# A minibinder for a GNAT family acetyltransferase

The target was a protein from Pseudomonadota belonging to the GNAT family of acetyltransferases, and its sequence may represent one domain of a longer chain. The binding site centred on an exposed strand edge, bordered by helices and loops, where hydrophobic side chains and glycines lay among charged residues.

Target sequence: MRLCKCSCSTAKTTRAWSDNQDSPIGLGRVIGDGGCFFVITDIAVIPQHQKKGVGDRIMRALMNYIQRHAPPSAYISLIASHGTPAFYARYGFEPALPPERAGMFLRIA

Starting sequence of the 86-residue binder: QSVEEILRNSNIKNEEDRREIDRLLAEIKEAIRKGESDSEISSLMAKLLRIVEKNAGKPSKSGLVVYAFAFKRGGKERALVVELAQ

In silico complex, binder last:
């Protein structure tokens, strides 16, 4: 999951304008079983376009797709990177928190 | 970490596939620059994403994979959706 870091530096606005080159600047991916279950697996925005609404456009496109194709009881999950839960909350996602729930994951090496 | 880097690094071990991804990215950039239709851009992106999914090691015959991708053209951000139904 990659709503990546915010920019900081001052290398200055001139370079940033030259990087606006009509190329892909963000990507989002969701998988489903063709039924009620969906997982958002990846959302990434290139650094110079972060915090400028690109992630919101990607999420709205994905959520619109899911809303048109999922039954009312559909379940959408994700593992949010550190610092991003508030972003997903805007779309209705709730944290899985003890004691009621826990998120679990495993990476096969 | 750029979108291009993500697409190139997604388990692409086949040299021919890596070159095809690079070629498709260049075509997508040119299509965006020339103001080609959303349908044309989405078609190119679907071809690229099929290569990425193939190299992830699992065909999506019984499942659903949907991408949204964003780009900027003329100062406006757009996002298009591509469903990879095989």
């Amino acid at each position: 999951m990659r709503l990546c870091k915010c920019s900081c530096s001052t290398a200055k606005t001139t370079r940033a304008w030259s990087d606006n080159q009509d190329s892909p600047i963000g990507l989002g991916r969701v998988i489903g079983d063709g039924g009620c279950f969906f997982v958002i697996t990846d959302i990434a925005v290139i650094p110079q376009h972060q915090k400028k609404g690109v992630g919101d456009r990607i999420m709205r496109a994905l959520m619109n797709y899911i809303q048109r194709h999922a039954p009312p009881s559909a379940y959408i999950s994700l593992i949010a990177s550190h610092g991003t839960p508030a972003f997903y909350a805007r779309y209705g996602f709730e944290p899985a928190l003890p004691p009621e729930r826990a998120g679990m994951f495993l990476r096969i090496a | 970490q750029s979108v291009e880097e993500i697409l190139r690094n997604s388990n692409i071990k086949n040299e021919e596939d890596r070159r095809e991804i690079d070629r498709l990215l260049a075509e997508i950039k040119e299509a965006i620059r020339k103001g080609e239709s959303d349908s044309e851009i989405s078609s190119l992106m679907a071809k690229l994403l099929r290569i990425v999914e193939k190299n992830a090691g699992k065909p999506s015959k019984s499942g659903l994979v949907v991408y949204a991708f964003a780009f900027k053209r003329g100062g406006k951000e757009r996002a298009l959706v591509v469903e990879l139904a095989q």

In the starting model, the binder's first strand paired with the target's edge through backbone hydrogen bonds to Ile25, Gly26, Gly28, Val30 and Gly32. Its second strand lay against the target helix carrying Arg57 and Tyr65, and its two helices made further contacts.

All structures and binding effects described here were inferred by computation, and none was observed in an experiment. Each variant was compared with the reference, meaning the best design up to that point, initially the starting binder.

1. The substitution E53S was predicted to be very harmful. Glu53, in the binder's second helix, had formed a salt bridge with target Arg29. Serine is short and uncharged, and the variant could not be placed on the target with confidence. The starting arrangement may have depended on this charge pair, although no reliable structure was available to show how it was disrupted. The starting design remained the reference.

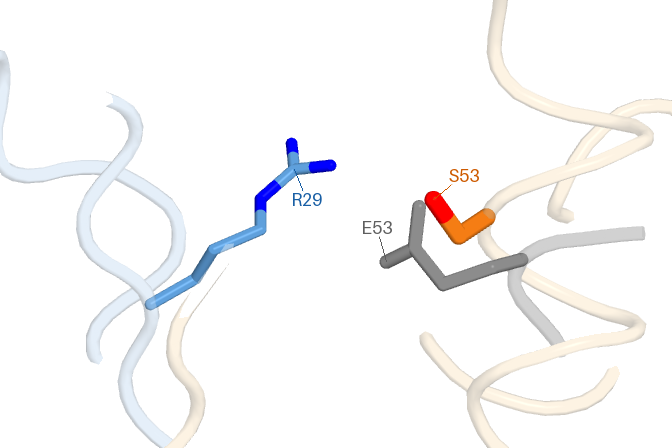
E53S beside target Arg29, with the old side chain in gray, the new one in orange and the target in blue. Only one of the repeated predictions is pictured each time, with dashes for its possible hydrogen bonds; the text counts only contacts that most of the models share.

2. With L64R, predicted affinity decreased. Leu64, in the binder's first strand, had made a backbone hydrogen bond with target Gly32 while resting against that residue and Tyr65. Arginine kept the hydrogen bond but lost the packing, suggesting that a charged side chain suited this spot less well than a hydrophobic one. New contacts elsewhere, including those of binder Phe69 with target Pro24 and Leu27, did not compensate, and the substitution was dropped.

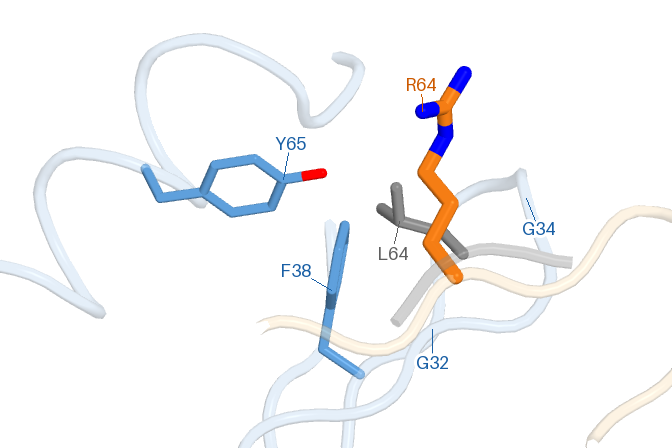
L64R with target Gly32, Gly34, Phe38 and Tyr65.

3. The modelled interface improved with A79E. Ala79, in the binder's second strand, had simply touched target Arg57, whereas glutamate kept that contact and added a salt bridge. The binder also adopted a different pose, in which its Asp22 paired with target Arg29 in place of its Glu53. The gain could therefore have reflected both the new charge pair at Arg57 and the wider rearrangement. A79E was carried forward as the reference.

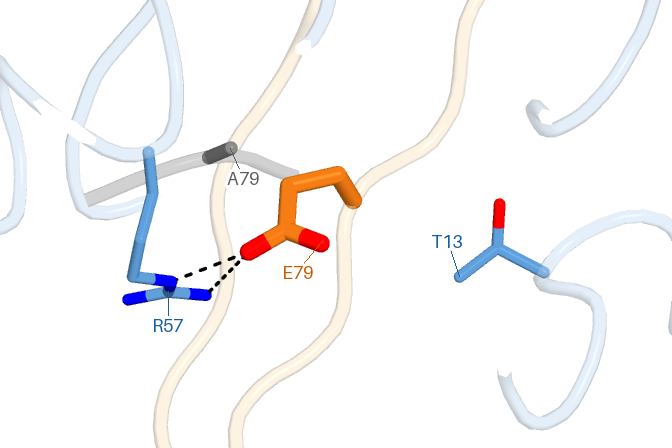
A79E with target Thr13 and Arg57, the old binder superimposed on the new pose.

4. Predicted affinity decreased sharply with G57F. Gly57, in a binder loop, had only grazed target Arg2. Phenylalanine lay against target Arg29 instead, with the binder in a different pose. Glycine permits backbone conformations that other residues adopt poorly, so the ring may have gained its contact at the expense of the loop's shape. Glycine was retained.

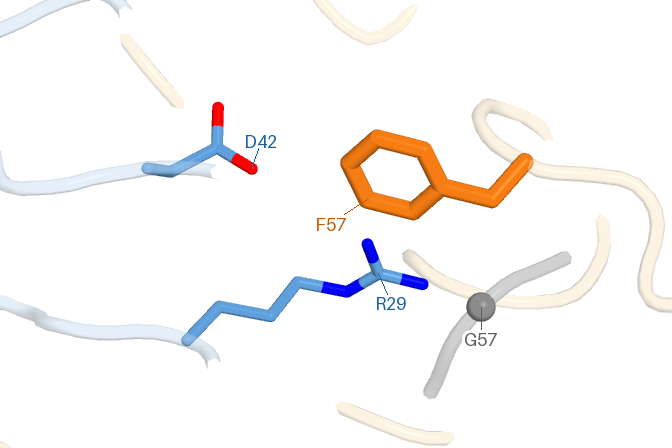
G57F with target Arg29 and Asp42, the old binder superimposed on the new pose.

5. E77L was predicted to be harmless, though it offered no advantage. Glu77, in the binder's second strand, had lain against target Arg57 and formed a salt bridge with it. Leucine gave up the charge pair but touched both Val54 and Arg57 of the target, and its backbone hydrogen-bonded to the arginine. Elsewhere, binder Phe71 and Arg78 lost their backbone hydrogen bonds to Arg57, and Arg78 lost its salt bridge with target Asp22. The new hydrophobic contact may have offset these losses, with Glu79 still available to balance the arginine's charge. The reference was unchanged.

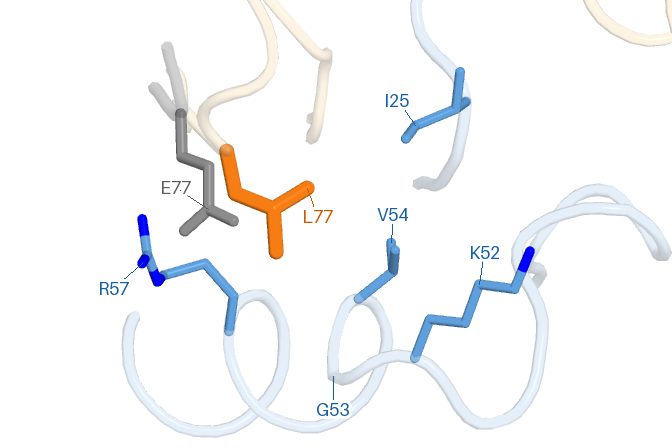
E77L with target Ile25, Lys52, Gly53, Val54 and Arg57.

6. L64H caused the modelled interface to deteriorate greatly. Like arginine, histidine preserved the binder's backbone hydrogen bond with target Gly32 but not the leucine's packing against Gly32 and Tyr65. The pose shifted, restoring some contacts of the starting design while separating binder Asp22 from target Arg29, and binder Leu25 from target Leu27 and Arg29. A flat, polar ring was apparently a poor replacement for a branched hydrocarbon here, and leucine stayed.

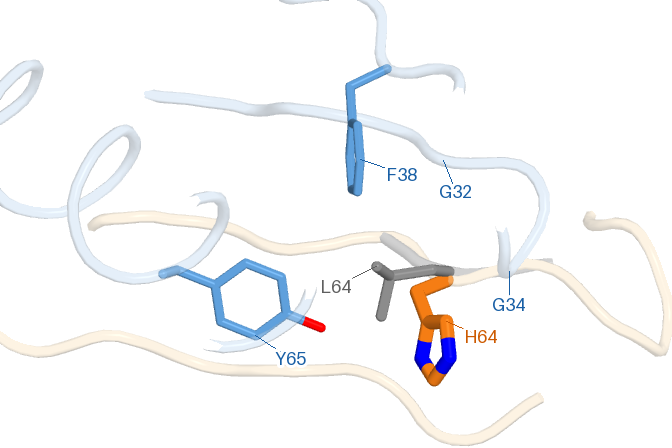
L64H with target Gly32, Gly34, Phe38 and Tyr65.

7. For E79Q, predicted affinity decreased. Glutamine at this position in the binder's second strand still touched target Arg57 but could not form the salt bridge. The pose shifted, and the contacts of binder Asp22 and Leu25 with target Arg29 were lost as well. Because glutamine is close to glutamate in size and shape, the comparison pointed to charge as the useful property. Glu79 was kept.

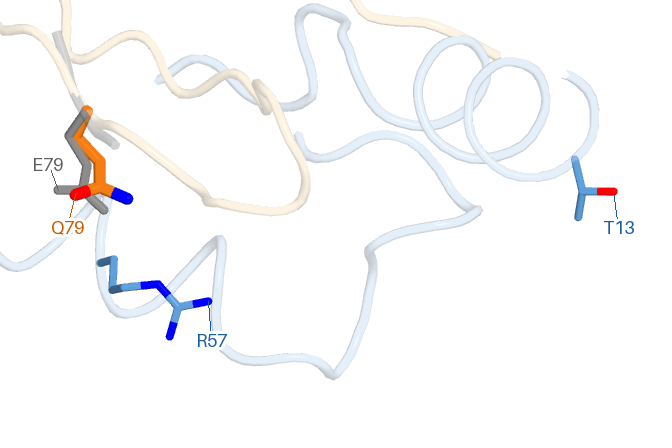
E79Q with target Thr13 and Arg57.

8. P59L was predicted to be strongly harmful. Neither proline nor leucine at this binder loop position made a persistent contact with the target, so the contacts did not explain the result. Proline restricts the backbone and may have helped to organize the loop leading into the first strand. The substitution was not adopted.

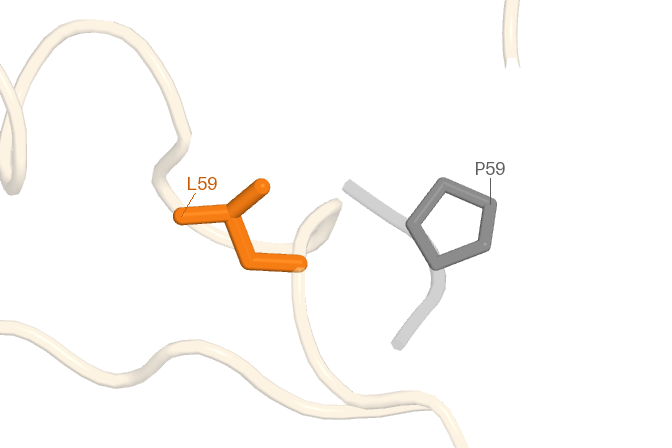
P59L, the old binder superimposed on the new pose, with no target residue near enough to be drawn.

9. The modelled interface deteriorated markedly with L64K. Lysine maintained the binder's backbone hydrogen bond with target Gly32, but the packing against Gly32 and Tyr65 disappeared and the binder took a different pose. Arginine, histidine and lysine had thus all preserved the main-chain bond while faring worse than leucine. The likely common cause was the loss of a well-fitted hydrophobic side chain, and Leu64 remained.

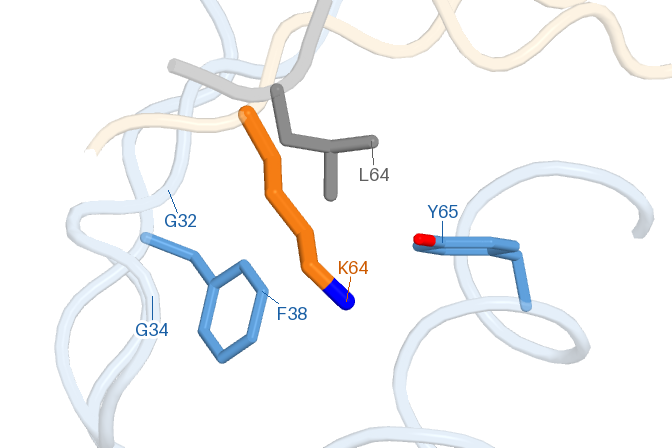
L64K with target Gly32, Gly34, Phe38 and Tyr65.

10. D22W was predicted to be harmful. Asp22, in the binder's first helix, had formed a salt bridge with target Arg29, whereas tryptophan found no steady partner. Binder Leu25 also lost contact with target Leu27, and binder Val65 with Arg29. The large ring evidently supplied nothing to replace the charge pair and may have disturbed the packing around it. Aspartate was retained.

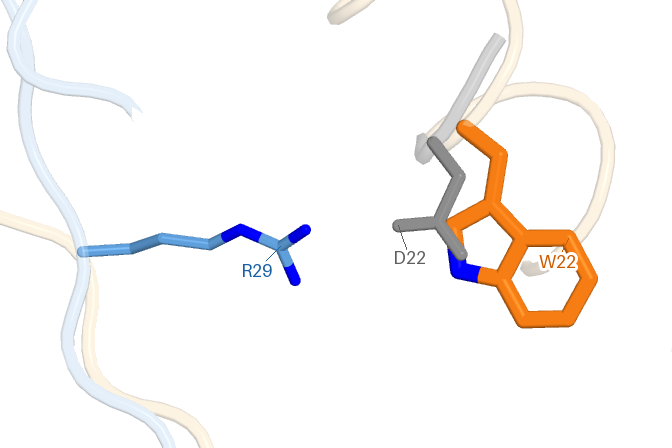
D22W beside target Arg29.

11. Predicted affinity was essentially unchanged by E83V. Glu83, in the binder's second strand, had both touched target Tyr65 and hydrogen-bonded to it, while valine kept only the packing. Elsewhere, binder Lys72 gained contact with target Ile25, and binder Phe71 and Arg78 lost their backbone hydrogen bonds to target Arg57. The bond to the tyrosine appeared dispensable, perhaps because water can satisfy an exposed hydroxyl about as well. The reference kept Glu83.

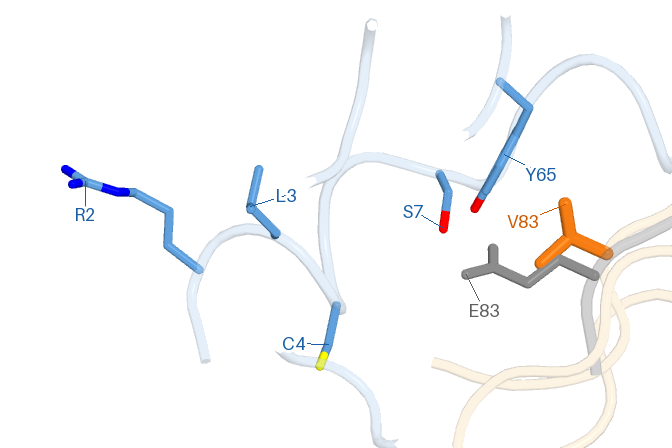
E83V with target Arg2, Leu3, Cys4, Ser7 and Tyr65.

12. With E79S, the modelled interface deteriorated. Serine in the binder's second strand remained in contact with target Arg57, but the salt bridge was gone and the pose was different. Alanine, glutamine and serine had all touched this arginine, and none had matched glutamate. This supported the inference that the position needed a negative charge more than mere contact or polarity, and Glu79 stayed.

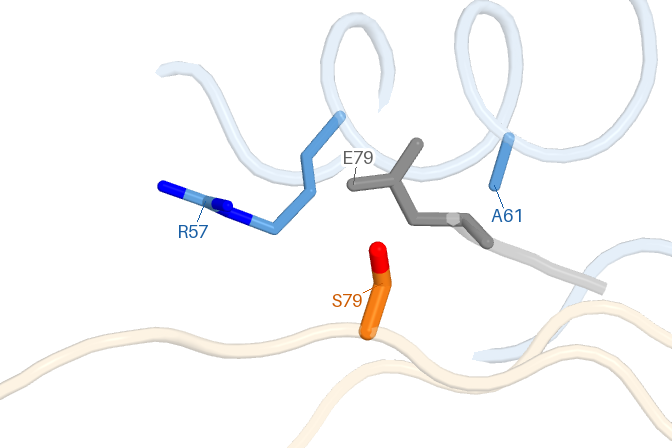
E79S with target Arg57 and Ala61, the old binder superimposed on the new pose.

13. L25Y was predicted to be harmless, with no clear gain. Leu25, in the binder's first helix, had nestled against target Leu27, Arg29 and Asp42. Tyrosine met target Pro24 instead, in a different pose. The binder seemed to accommodate the larger ring by finding another arrangement of similar quality, so the result did not show that the two side chains could fill the same space. Leucine remained in the reference.

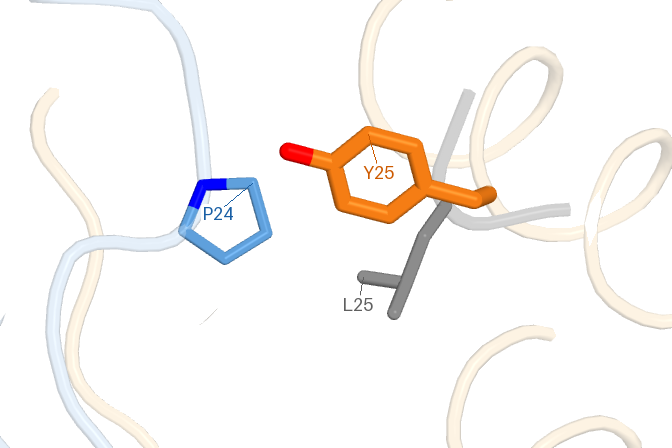
L25Y beside target Pro24, the old binder superimposed on the new pose.

14. Predicted affinity increased with F71L. Phe71, in the binder's first strand, had touched target Trp17, Asp22, Ser23 and Pro24, and its backbone had hydrogen-bonded to target Arg57. Leucine kept only the contacts with Asp22 and Pro24, and binder Phe69 and Arg78 also gave up interactions. The binder's second helix, however, gained a hydrogen bond from Ser42 to target Ser23, along with contacts of Ala46 with target Pro24 and of Leu49 with target Ser18. The smaller side chain may have left room for this stretch of the target to settle against the helix. A79E+F71L became the reference.

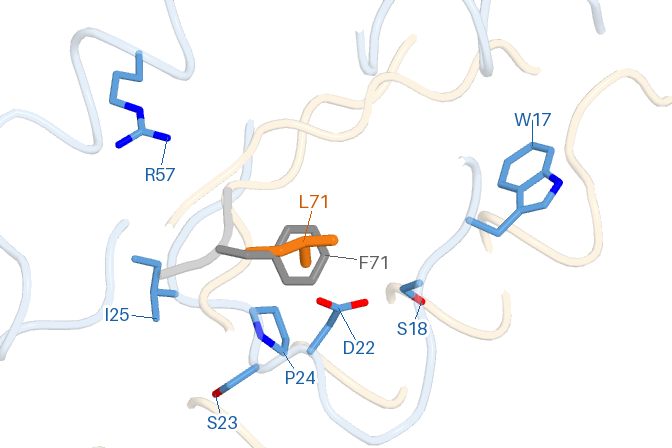
F71L with target Trp17, Ser18, Asp22, Ser23, Pro24, Ile25 and Arg57.

15. L71Y was predicted to be very harmful. Where binder Leu71 had fitted against target Asp22 and Pro24, tyrosine only brushed Ser23, Pro24 and Ile25. The pose shifted, breaking the salt bridge of binder Lys29 with target Asp42 and the contacts of binder Ile32 and Asp38 with target Pro47 and Ile46, respectively. Leucine had now outperformed both aromatic residues, consistent with a confined space in which a ring was awkward and an added hydroxyl perhaps more so. Leu71 was kept.

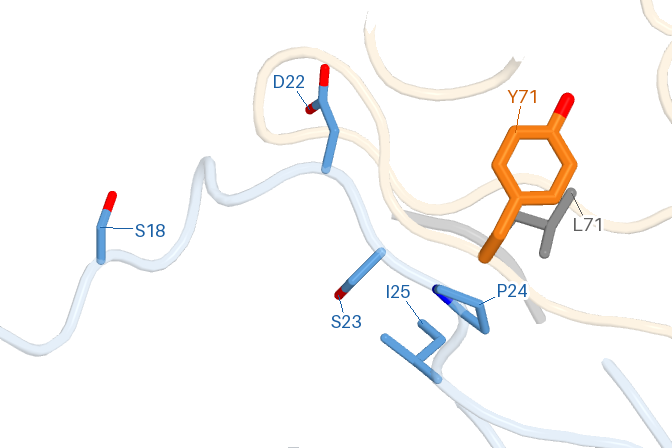
L71Y with target Ser18, Asp22, Ser23, Pro24 and Ile25.

16. The modelled interface deteriorated severely with K72M. Lys72, in the binder's first strand, had made a backbone hydrogen bond with target Ser23 and lain against target Ile25 and His49. With methionine, no reliable pose was obtained. The old contacts did not readily explain this, since methionine could in principle make the same backbone bond and similar packing. The lysine's charge may have mattered to the binder's fold or orientation, and it was retained.

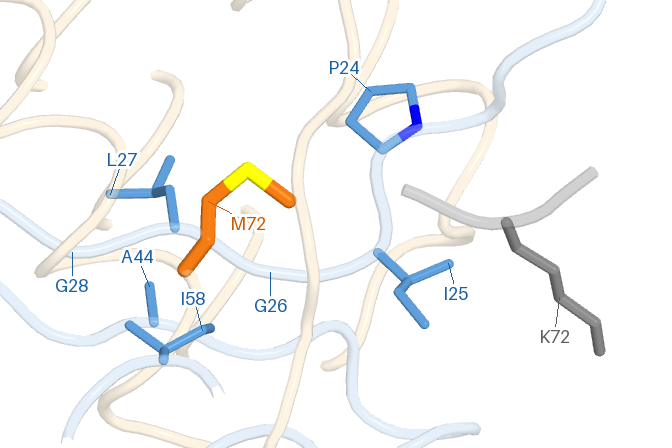
K72M with target Pro24, Ile25, Gly26, Leu27, Gly28, Ala44 and Ile58, the variant superimposed on the earlier design's pose.

17. Predicted affinity decreased with A56R. Ala56, in a binder loop, had rested against target Trp17. Arginine left that contact and formed a salt bridge with target Asp42, but it also came up against the like charge of target Arg29. The pose shifted, binder Lys29 lost its own salt bridge with Asp42, and binder Ile32 and Asp38 parted from target Pro47 and Ile46. The new charge pair therefore seemed only to replace an existing one, at the cost of repulsion and lost packing. Alanine was retained.

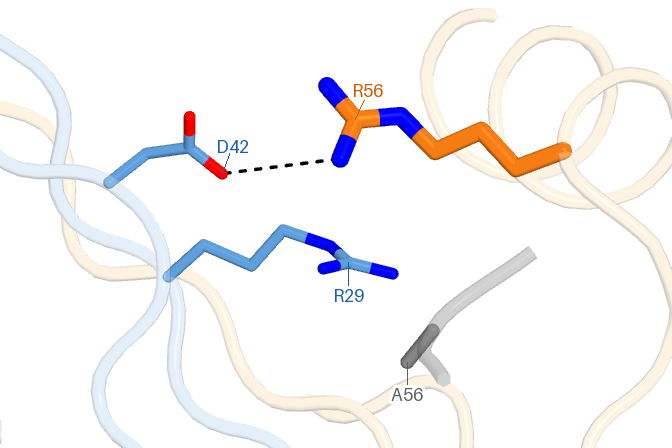
A56R with target Arg29 and Asp42, the old binder superimposed on the new pose.

The best design overall was A79E+F71L. It was predicted to bind far better than the starting design, and its interface was modelled with confidence.

Final binder sequence: QSVEEILRNSNIKNEEDRREIDRLLAEIKEAIRKGESDSEISSLMAKLLRIVEKNAGKPSKSGLVVYAFALKRGGKERELVVELAQ

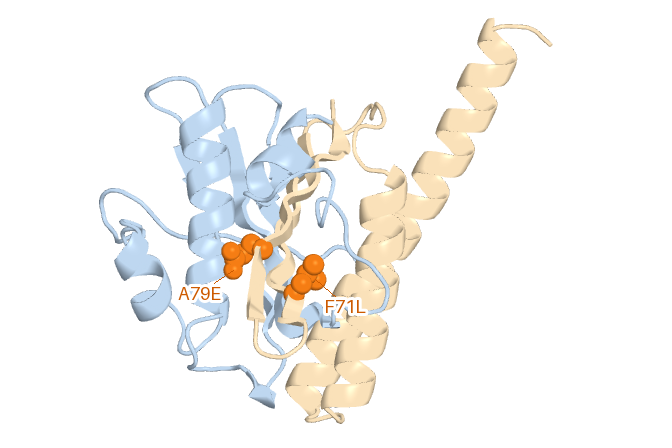
The final complex, with the target in pale blue, the binder in pale orange and the side chains that differ from the start as orange spheres.

For this target, the predictions favored a binder strand, running from Leu64 to Lys72, paired with the exposed edge between target Ser23 and Gly32. Backbone bonds alone were not sufficient. Binder position 64 did best with hydrophobic leucine against target Gly32 and Tyr65, and position 71 with leucine rather than an aromatic ring beside target Pro24. The binder's helices extended the interface, notably through Met45 against target Pro24, Leu27 and Ile46, although that position was never varied.

The predictions also favored acidic partners for the target's arginines: binder Glu79 for Arg57 and binder Asp22 for Arg29. Binder Glu53 had served Arg29 in the starting pose and lay against target Trp17 and Ser18 in the final one. Binder positions 77 and 83 tolerated hydrophobic replacements, and position 25 accepted tyrosine with a change of pose. The changes to avoid, according to the models, were polar or basic side chains at binder position 64, removal of the acids facing the arginines at positions 22, 53 and 79, a positive charge at position 56 near target Arg29, methionine in place of Lys72, and bulky replacements for the loop residues Gly57 and Pro59, which mattered despite having little or no contact with the target.